The target was an HTH gntR-type domain-containing protein.

Target sequence: MHLLERLPRETGRDYALRTIKENIISLDLAPGSLVSENELSAEMGLSRTPVRESLIELAKVKIVEIIPQKGSVVSRIDYDLVEESRFMRHVLECAVVELDCELAGPDELNRLEENVKLQNFYLEHGSAESLMEMDNQFHSILFEIAQKKQVYSLIQNISIHFDRVRRMALESNKDLKIVEDHAQILNAIRSNDPQQARYLTQIHLSRYKFDAAAIRERYPQYF

Starting minibinder sequence: SKLLQILNEKYEAIAIVLAFYLYYNGLDDLANLTLKLIKEYRKTGKFDPAIMKFLGSYMKDYDFSKSSESFKKSGKKLVDVVEEYMKYLEENQ

Folding the sequences together gives this model.
Amino acid sequence: MHLLERLPRETGRDYALRTIKENIISLDLAPGSLVSENELSAEMGLSRTPVRESLIELAKVKIVEIIPQKGSVVSRIDYDLVEESRFMRHVLECAVVELDCELAGPDELNRLEENVKLQNFYLEHGSAESLMEMDNQFHSILFEIAQKKQVYSLIQNISIHFDRVRRMALESNKDLKIVEDHAQILNAIRSNDPQQARYLTQIHLSRYKFDAAAIRERYPQYF
Amino acid sequence: SKLLQILNEKYEAIAIVLAFYLYYNGLDDLANLTLKLIKEYRKTGKFDPAIMKFLGSYMKDYDFSKSSESFKKSGKKLVDVVEEYMKYLEENQ
């Protein structure tokens, strides 16, 4: 498991939740694997209580299954839950990019452009995990510009179902298309073209619908 | 060692971001040096400590007064991780 640096004023619960979430998305805590509160607590240098609370939060969104006296099982890929998460992301992000066309000023557009340039830099020099981090920052900035940061925060745990599949689907050719989508969405926002921004976002998010068979074929152990 | 692996991964991640901001700010030769250090690490598993120390010293003394907050933050992160890495190397000679 990769340990994250603890953020300033981050509670043990929030640190545990963030760390477990990132390791589930990166597949270091693989679908179907068993984890124990004692092992996680020891590895993170935390007491059991914040770890247990974090696992309960993840269980509420079906990312883990808590088995009494045995531990927690990281859920296998469930494409119904992936599609529900994708649908939620689709509806919210389409609305968000339309708002961004109205609300983004020069400073916000520069932040998005810098992020897209960094994503292109990571295509050449980085890893799939690093590129995914910059992609996450791109979407976080979109919600921030739209003044929907709390909405973004609330959906992060259920989005794990979608984010794991996105991590599995990152390939060099698909990574190029995903980064090109972000550049095109930015151009639509810059041009104040909300219908185009919405359309490009729909295309961008639909790229994961047709990967179900390929993901199952490539990672049968995760189903 | 597990601690060295953590430091190597941390330095690589920070150095890639710094290399981007060095290019973005017209410091191409320094960006190329940083990328060369990363490529050598990926090939050999080791960072050259003299080059790490040079990059750390350069960014520590760099005048960020006309720089973006992103570039300044990237430079400060590199200084911090180089100091952490050099302390590890001193303690594990």
């Amino acid at each position: 498991m990769h340990l994250l640096e603890r953020l300033p004023r981050e509670t043990g619960r929030d640190y545990a939740l963030r760390t477990i979430k990132e390791n589930i998305i990166s597949l270091d805590l693989a679908p179907g694997s068993l984890v124990s509160e004692n092992e996680l607590s020891a590895e993170m240098g935390l007491s059991r209580t914040p770890v247990r609370e974090s696992l309960i939060e993840l269980a509420k969104v079906k990312i883990v299954e808590i088995i009494p006296q045995k531990g927690s099982v990281v859920s296998r890929i469930d494409y119904d839950l992936v599609e529900e998460s994708r649908f939620m992301r689709h509806v919210l992000e389409c609305a968000v990019v339309e708002l961004d066309c109205e609300l983004a000023g020069p400073d916000e557009l520069n932040r998005l452009e810098e992020n897209v340039k960094l994503q292109n830099f990571y295509l050449e020099h980085g890893s799939a995990e690093s590129l995914m981090e910059m992609d996450n920052q791109f979407h976080s900035i979109l919600f921030e510009i739209a003044q929907k940061k709390q909405v973004y925060s609330l959906i992060q745990n259920i989005s794990i179902h979608f984010d794991r599949v996105r991590r599995m689907a990152l390939e060099s050719n698909k990574d190029l298309k995903i980064v090109e989508d972000h550049a095109q969405i930015l151009n639509a926002i810059r041009s104040n073209d909300p219908q185009q921004a919405r359309y490009l976002t729909q295309i961008h998010l639909s790229r994961y619908k047709f990967d179900a068979a390929a993901i199952r074929e490539r990672y049968p152990q995760y189903f | 060692s597990k601690l060295l692996q953590i430091l190597n991964e941390k330095y690589e991640a920070i150095a890639i971001v710094l290399a981007f901001y060095l290019y973005y700010n017209g410091l191409d030769d320094l960006a190329n040096l940083t990328l060369k250090l990363i490529k050598e690490y990926r090939k050999t598993g080791k960072f050259d400590p003299a080059i790490m120390k040079f990059l750390g010293s350069y960014m520590k003394d760099y005048d960020f007064s006309k720089s973006s907050e992103s570039f300044k933050k990237s430079g400060k992160k590199l200084v911090d991780v180089v100091e952490e890495y050099m302390k590890y190397l001193e303690e594990n000679q």

Every structure and binding outcome described here was predicted by computation, and none was measured.

## Round 1: Positions 9, 10 and 20

Three mutations in the binder's first helix, Glu9 to Gln, Lys10 to Ser and Phe20 to Ile, were together predicted to impair binding severely. In the starting design, Glu9 had grazed target His2, Lys10 had formed a salt bridge with target Glu5, and Phe20 had lain against target Glu114, Lys117, Leu118 and Phe121. The variant could not be placed reliably on the target, and no one mutation could be blamed. The starting design remained the parent.

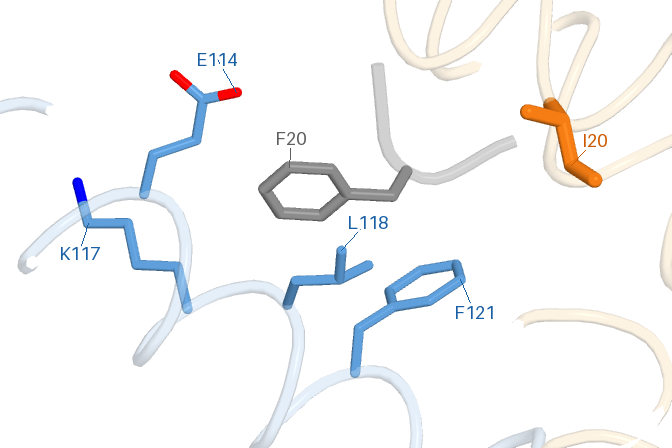
Phe20 to Ile, overlaid on the parent's pose, with the old side chain in gray, the new one in orange and target Glu114, Lys117, Leu118 and Phe121 in blue. These views use one predicted model apiece and draw its polar contacts as dashes; the text follows the consensus of the predictions, so the two can differ.

## Round 2: Position 9

Glu9 to Arg alone scored far below the parent. The glutamate had made only glancing contact with target His2, yet reversing its charge left the binding mode uncertain. So slight a contact did not explain so large a loss.

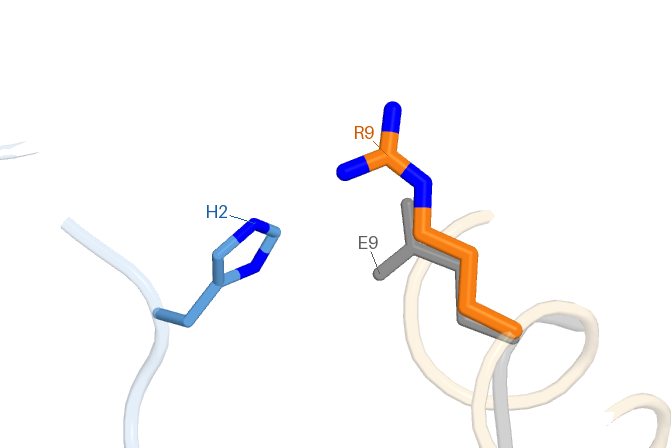
Glu9 to Arg near target His2, overlaid on the parent's pose.

## Round 3: Position 10

With Lys10 to Asn, predicted affinity decreased sharply, and no dependable complex emerged. Asparagine is shorter than lysine and uncharged, so it could not reproduce the salt bridge to target Glu5. That pairing probably helped to position the starting design.

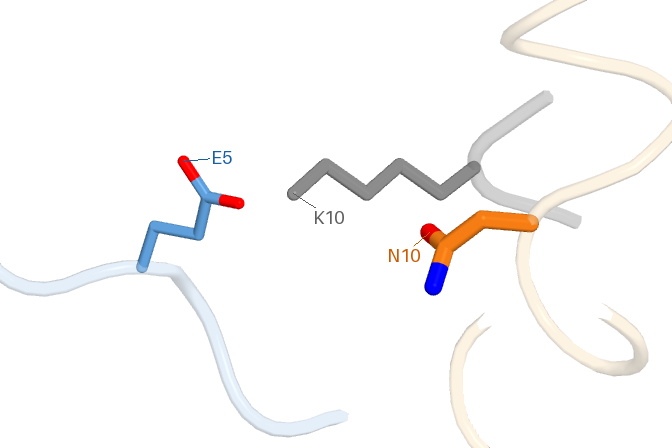
Lys10 to Asn beside target Glu5, overlaid on the parent's pose.

## Round 4: Positions 9 and 70

Glu9 to Lys combined with Ser70 to Asp was far inferior by the score. Ser70, in the binder's fourth helix, had hydrogen-bonded to target Glu114, which an aspartate might repel. Lys9 also repeated the charge reversal of round 2. Either mutation could have been why the variant had no well-defined position on the target.

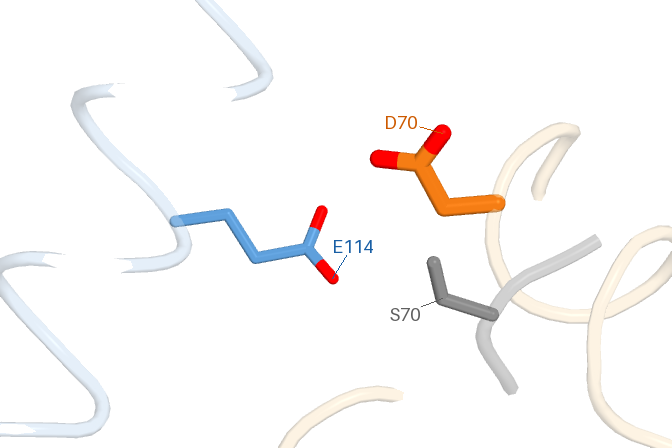
Ser70 to Asp beside target Glu114, overlaid on the parent's pose.

## Round 5: Position 66

Lys66 to Glu, in a binder loop, was predicted to diminish binding greatly. The lysine had no persistent contact with the target, and the variant could not be modelled in place with confidence. The contacts offered no explanation.

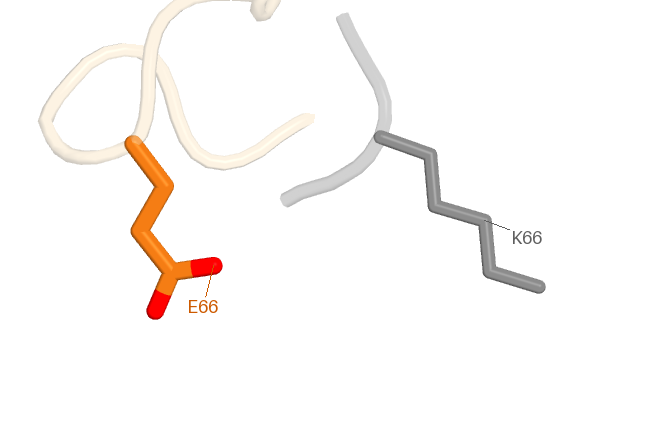
Lys66 to Glu, overlaid on the parent's pose, with no target residue near enough to draw.

## Round 6: Position 42

Predicted affinity decreased steeply with Arg42 to Met. From the binder's second helix, the arginine had made a hydrogen bond to the backbone of target His125. A methionine side chain cannot donate such a bond, which may be why no convincing complex was found.

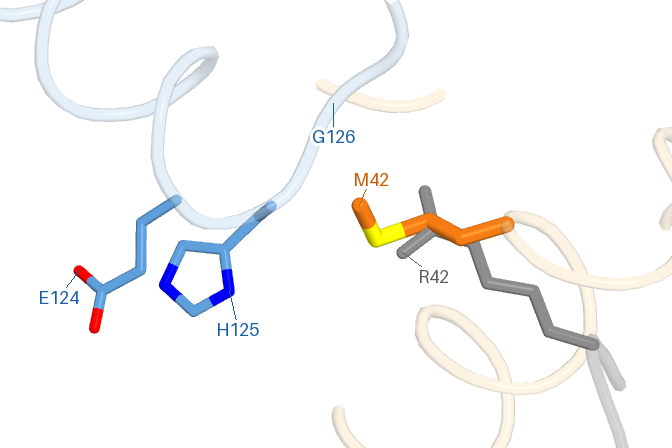
Arg42 to Met near target Glu124, His125 and Gly126, overlaid on the parent's pose.

## Round 7: Positions 2, 20 and 70

A variant carrying Lys2 to Gln, Phe20 to Met and Ser70 to Asp scored far below the parent, and its placement was unreliable. Binder Lys2 had made no lasting contact. The likelier causes were the loss of the aromatic ring at position 20 and the new acid near target Glu114, though neither was isolated.

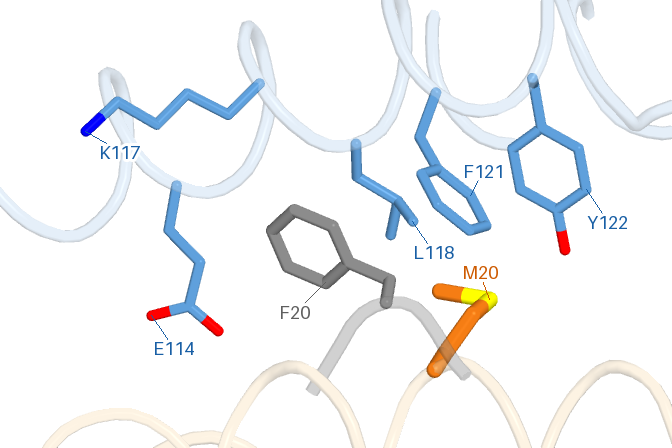
Phe20 to Met among target Glu114, Lys117, Leu118, Phe121 and Tyr122, overlaid on the parent's pose.

## Round 8: Position 20

On its own, Phe20 to Ile was predicted to impair binding severely, leaving no trustworthy arrangement of the two chains. Isoleucine is hydrophobic too, but its smaller, branched side chain probably could not cover the target helix from Glu114 to Phe121 as the flat ring had. This mutation could by itself have accounted for round 1. The starting design was still the parent.

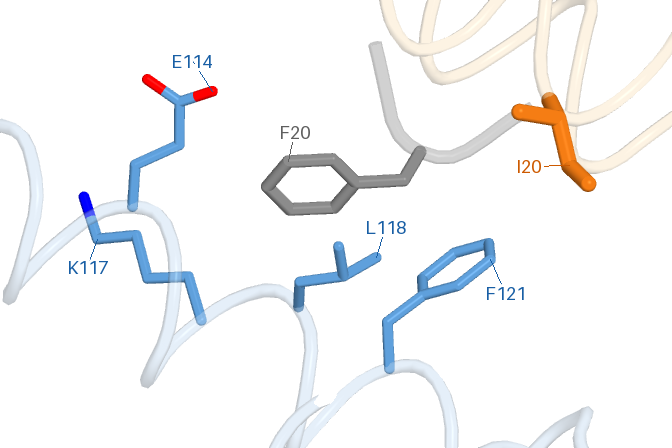
Phe20 to Ile against target Glu114, Lys117, Leu118 and Phe121, overlaid on the parent's pose.

## Round 9: Position 17

Val17 to Lys, in the first helix, was predicted to boost binding greatly, and the variant became the parent. Valine had brushed target Tyr122, while lysine lightly touched both Tyr122 and Leu118. Elsewhere, binder Tyr24 settled against target Glu114 and Lys117, and the salt bridge from binder Lys10 to target Glu5 disappeared. The lysine's own contacts were too faint to explain the gain, which may have reflected a shift in how the helix sat.

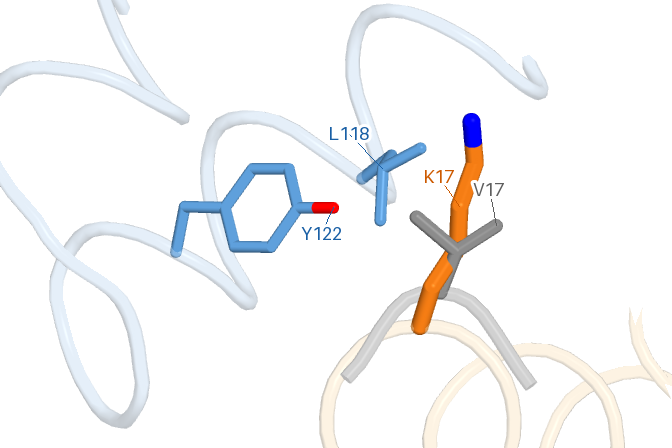
Val17 to Lys near target Leu118 and Tyr122.

## Round 10: Positions 20 and 24

Phe20 to Tyr together with Tyr24 to Lys was inferior by the score. Tyr20 stayed against target Lys117, Leu118 and Phe121 but lost Glu114. Lys24 formed a salt bridge with target Glu114, replacing the old ring's contact with that residue and Lys117. Binder Lys10 regained its bridge to target Glu5, and Lys17 rested on target Leu118. The added ion pairs apparently did not make up for the lost packing, and neither mutation was kept.

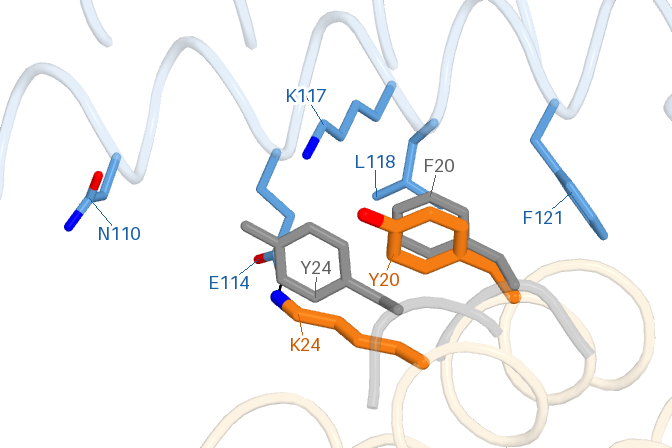
Phe20 to Tyr and Tyr24 to Lys near target Glu114, Lys117, Leu118 and Phe121.

## Round 11: Positions 9 and 16

Predicted affinity increased with Glu9 to Arg and Ile16 to Leu, and both were carried forward. Glu9 had lacked a stable partner in the parent, whereas Arg9 lay against target His2, hydrogen-bonded to it and formed a salt bridge with target Glu129. Leu16 kept the isoleucine's contacts with target Phe121 and Tyr122 and exchanged Gly126 for His125. Binder Ile6 also met target Leu3, while Tyr24 lost contact with target Glu114.

The same arginine had scored very poorly in round 2. Its value therefore seemed to depend on its surroundings, which now included Leu16 and Lys17.

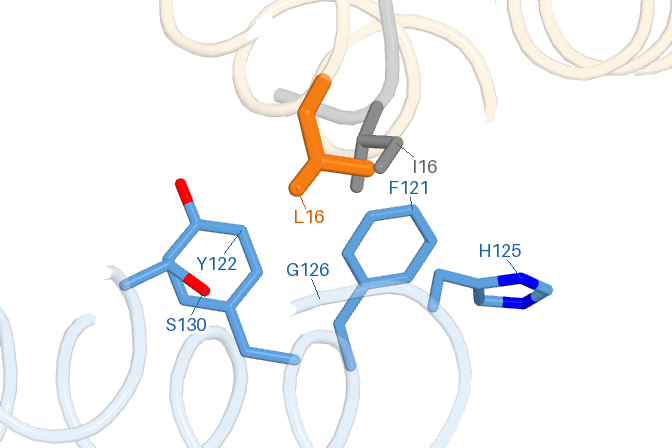
Ile16 to Leu among target Phe121, Tyr122, His125, Gly126 and Ser130.

## Round 12: Positions 2, 20 and 21

Lys2 to Asn, Phe20 to Tyr and Tyr21 to Arg left predicted affinity about unchanged, so the parent was retained. Where Lys2 had only skimmed target Glu43, Asn2 hydrogen-bonded to its backbone and contacted target Leu3. Tyr20 kept the phenylalanine's partners, and Arg21 replaced the tyrosine's hydrogen bond and packing at target Glu114 with a salt bridge.

Binder Ile6 gained contact with target Leu4 and Glu5, as did Lys17 with target Leu118, but Leu16 parted from target Phe121 and Tyr24 from target Lys117. These gains and losses may have cancelled.

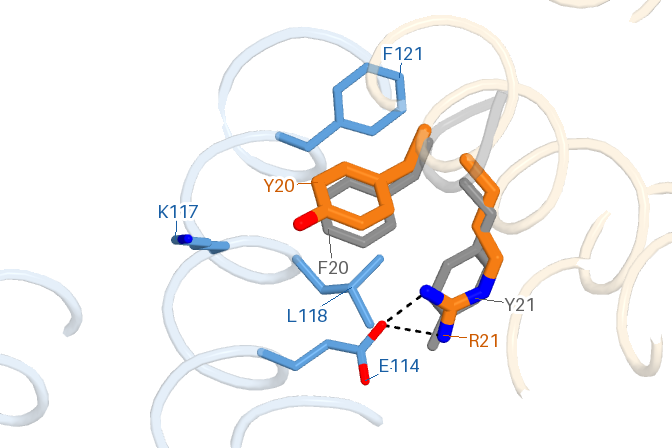
Phe20 to Tyr and Tyr21 to Arg beside target Glu114, Lys117, Leu118 and Phe121.

## Round 13: Positions 2 and 35

Lys2 to Gln with Leu35 to Pro was predicted to diminish binding greatly, and the binding mode became uncertain. Lys2 had been in marginal contact with target Glu43, while Leu35 had rested on target His125. Proline was the stronger suspect, since it lacks a backbone amide hydrogen and could have distorted the second helix, but it was not tried alone.

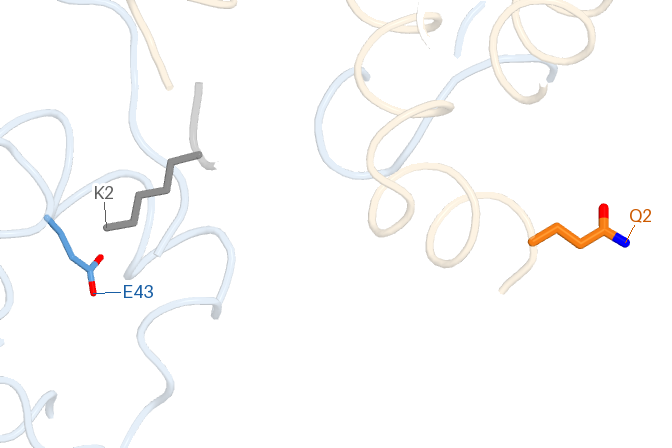
Lys2 to Gln near target Glu43, overlaid on the parent's pose.

## Round 14: Positions 20 and 70

The pair Phe20 to His and Ser70 to His scored far below the parent and gave no reliable complex. Histidine's smaller, more polar ring was probably a poor match for the surface that Phe20 had covered on target Lys117, Leu118 and Phe121. Ser70 had only grazed target Glu114 in this parent, though added bulk there might also have interfered.

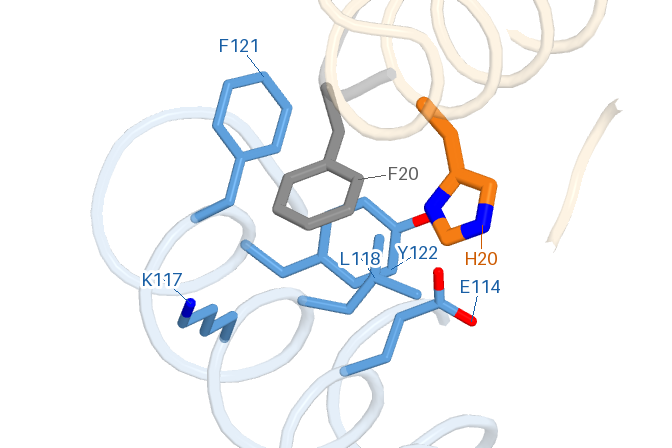
Phe20 to His among target Glu114, Lys117, Leu118, Phe121 and Tyr122, overlaid on the parent's pose.

## Round 15: Positions 10, 17 and 35

With Lys10 to Asn, Lys17 to Leu and Leu35 to Thr, predicted affinity decreased sharply. Asn10 lost the salt bridge to target Glu5, which was present in this parent, and Thr35 no longer reached target His125. Leu17 sat against target Leu118, replacing the lysine's faint contacts with target Tyr122, Glu133 and Met134, and binder Phe20 regained target Glu114. The new packing apparently could not offset the losses. The result agreed with rounds 3 and 9, which had favored lysine at positions 10 and 17, but isolated no cause.

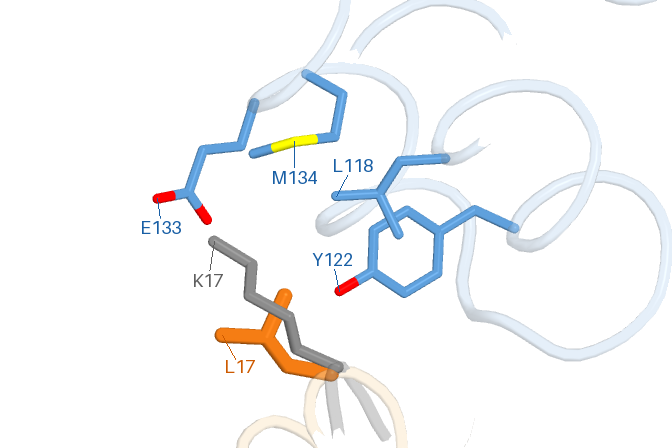
Lys17 to Leu near target Leu118, Tyr122, Glu133 and Met134.

## Round 16: Positions 14, 24 and 76

Ile14 to Thr, Tyr24 to Met and Lys76 to Glu together were superior by the score, and all three passed into the new parent. Neither position 14 in the first helix nor position 76 in the fourth engaged the target consistently, before or after. Met24 only brushed target Lys117, against which the tyrosine had rested. The new contacts arose at binder Lys2, which met target Leu3 and hydrogen-bonded to the backbone of target Ala42 and Glu43. The benefit may thus have been indirect, and it could not be assigned to one mutation.

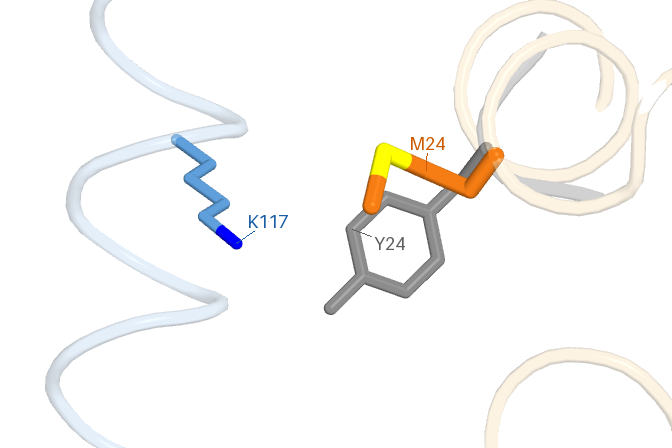
Tyr24 to Met beside target Lys117.

## Round 17: Position 9

Arg9 to Glu, a return to the starting residue, was predicted to impair binding and was not kept. Glutamate still lay against target His2 but lost the salt bridge to target Glu129. Binder Lys2 also lost its backbone hydrogen bonds to target Ala42 and Glu43 and its packing against the latter. This single mutation supported arginine in this background, perhaps because its ion pair steadied the start of the first helix.

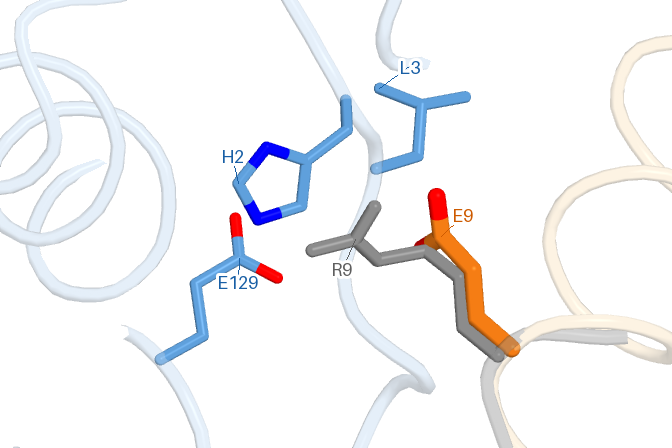
Arg9 to Glu near target His2, Leu3 and Glu129.

## The best design and the target's preferences

The best design was the variant from round 16, which scored far above the start and had a confidently predicted interface. It carried Glu9 to Arg, Ile14 to Thr, Ile16 to Leu, Val17 to Lys, Tyr24 to Met and Lys76 to Glu.

Final sequence: SKLLQILNRKYEATALKLAFYLYMNGLDDLANLTLKLIKEYRKTGKFDPAIMKFLGSYMKDYDFSKSSESFKKSGEKLVDVVEEYMKYLEENQ

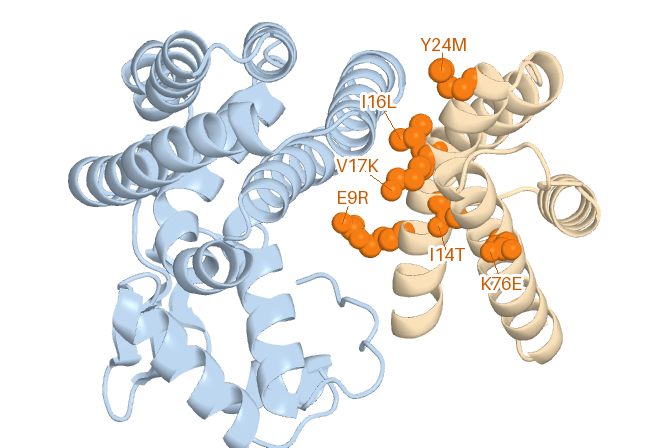
The final complex, with the target in pale blue, the binder in pale orange and the side chains that differ from the start as orange spheres.

The predictions favored a hydrophobic patch around target Phe121, built from binder Leu16, Ala19, Phe20, Tyr23 and Leu35. Position 20 appeared to need a large aromatic ring. Phenylalanine was the best supported, tyrosine was tolerated in one combination, and every variant with isoleucine, methionine or histidine scored far lower, although only isoleucine was tried alone. Variants with proline or threonine at position 35 also fared badly, both alongside other mutations.

Around that patch, the predictions favored basic residues facing target acids, with Lys10 at target Glu5 and Arg9 at target Glu129. Arg9 was favored only in designs that also had Leu16 and Lys17, and Lys17 gave the largest predicted gain despite little direct contact. Hydrogen-bond donors completed the interface: Arg42 to the backbone of target His125, Lys2 to the backbone of target Ala42 and Glu43, and Tyr21 and Ser70 to target Glu114. The predictions argued against Lys10 to Asn, Arg42 to Met and, for no evident reason, Lys66 to Glu. Less directly, they also disfavored an acid or a histidine at position 70, beside target Glu114.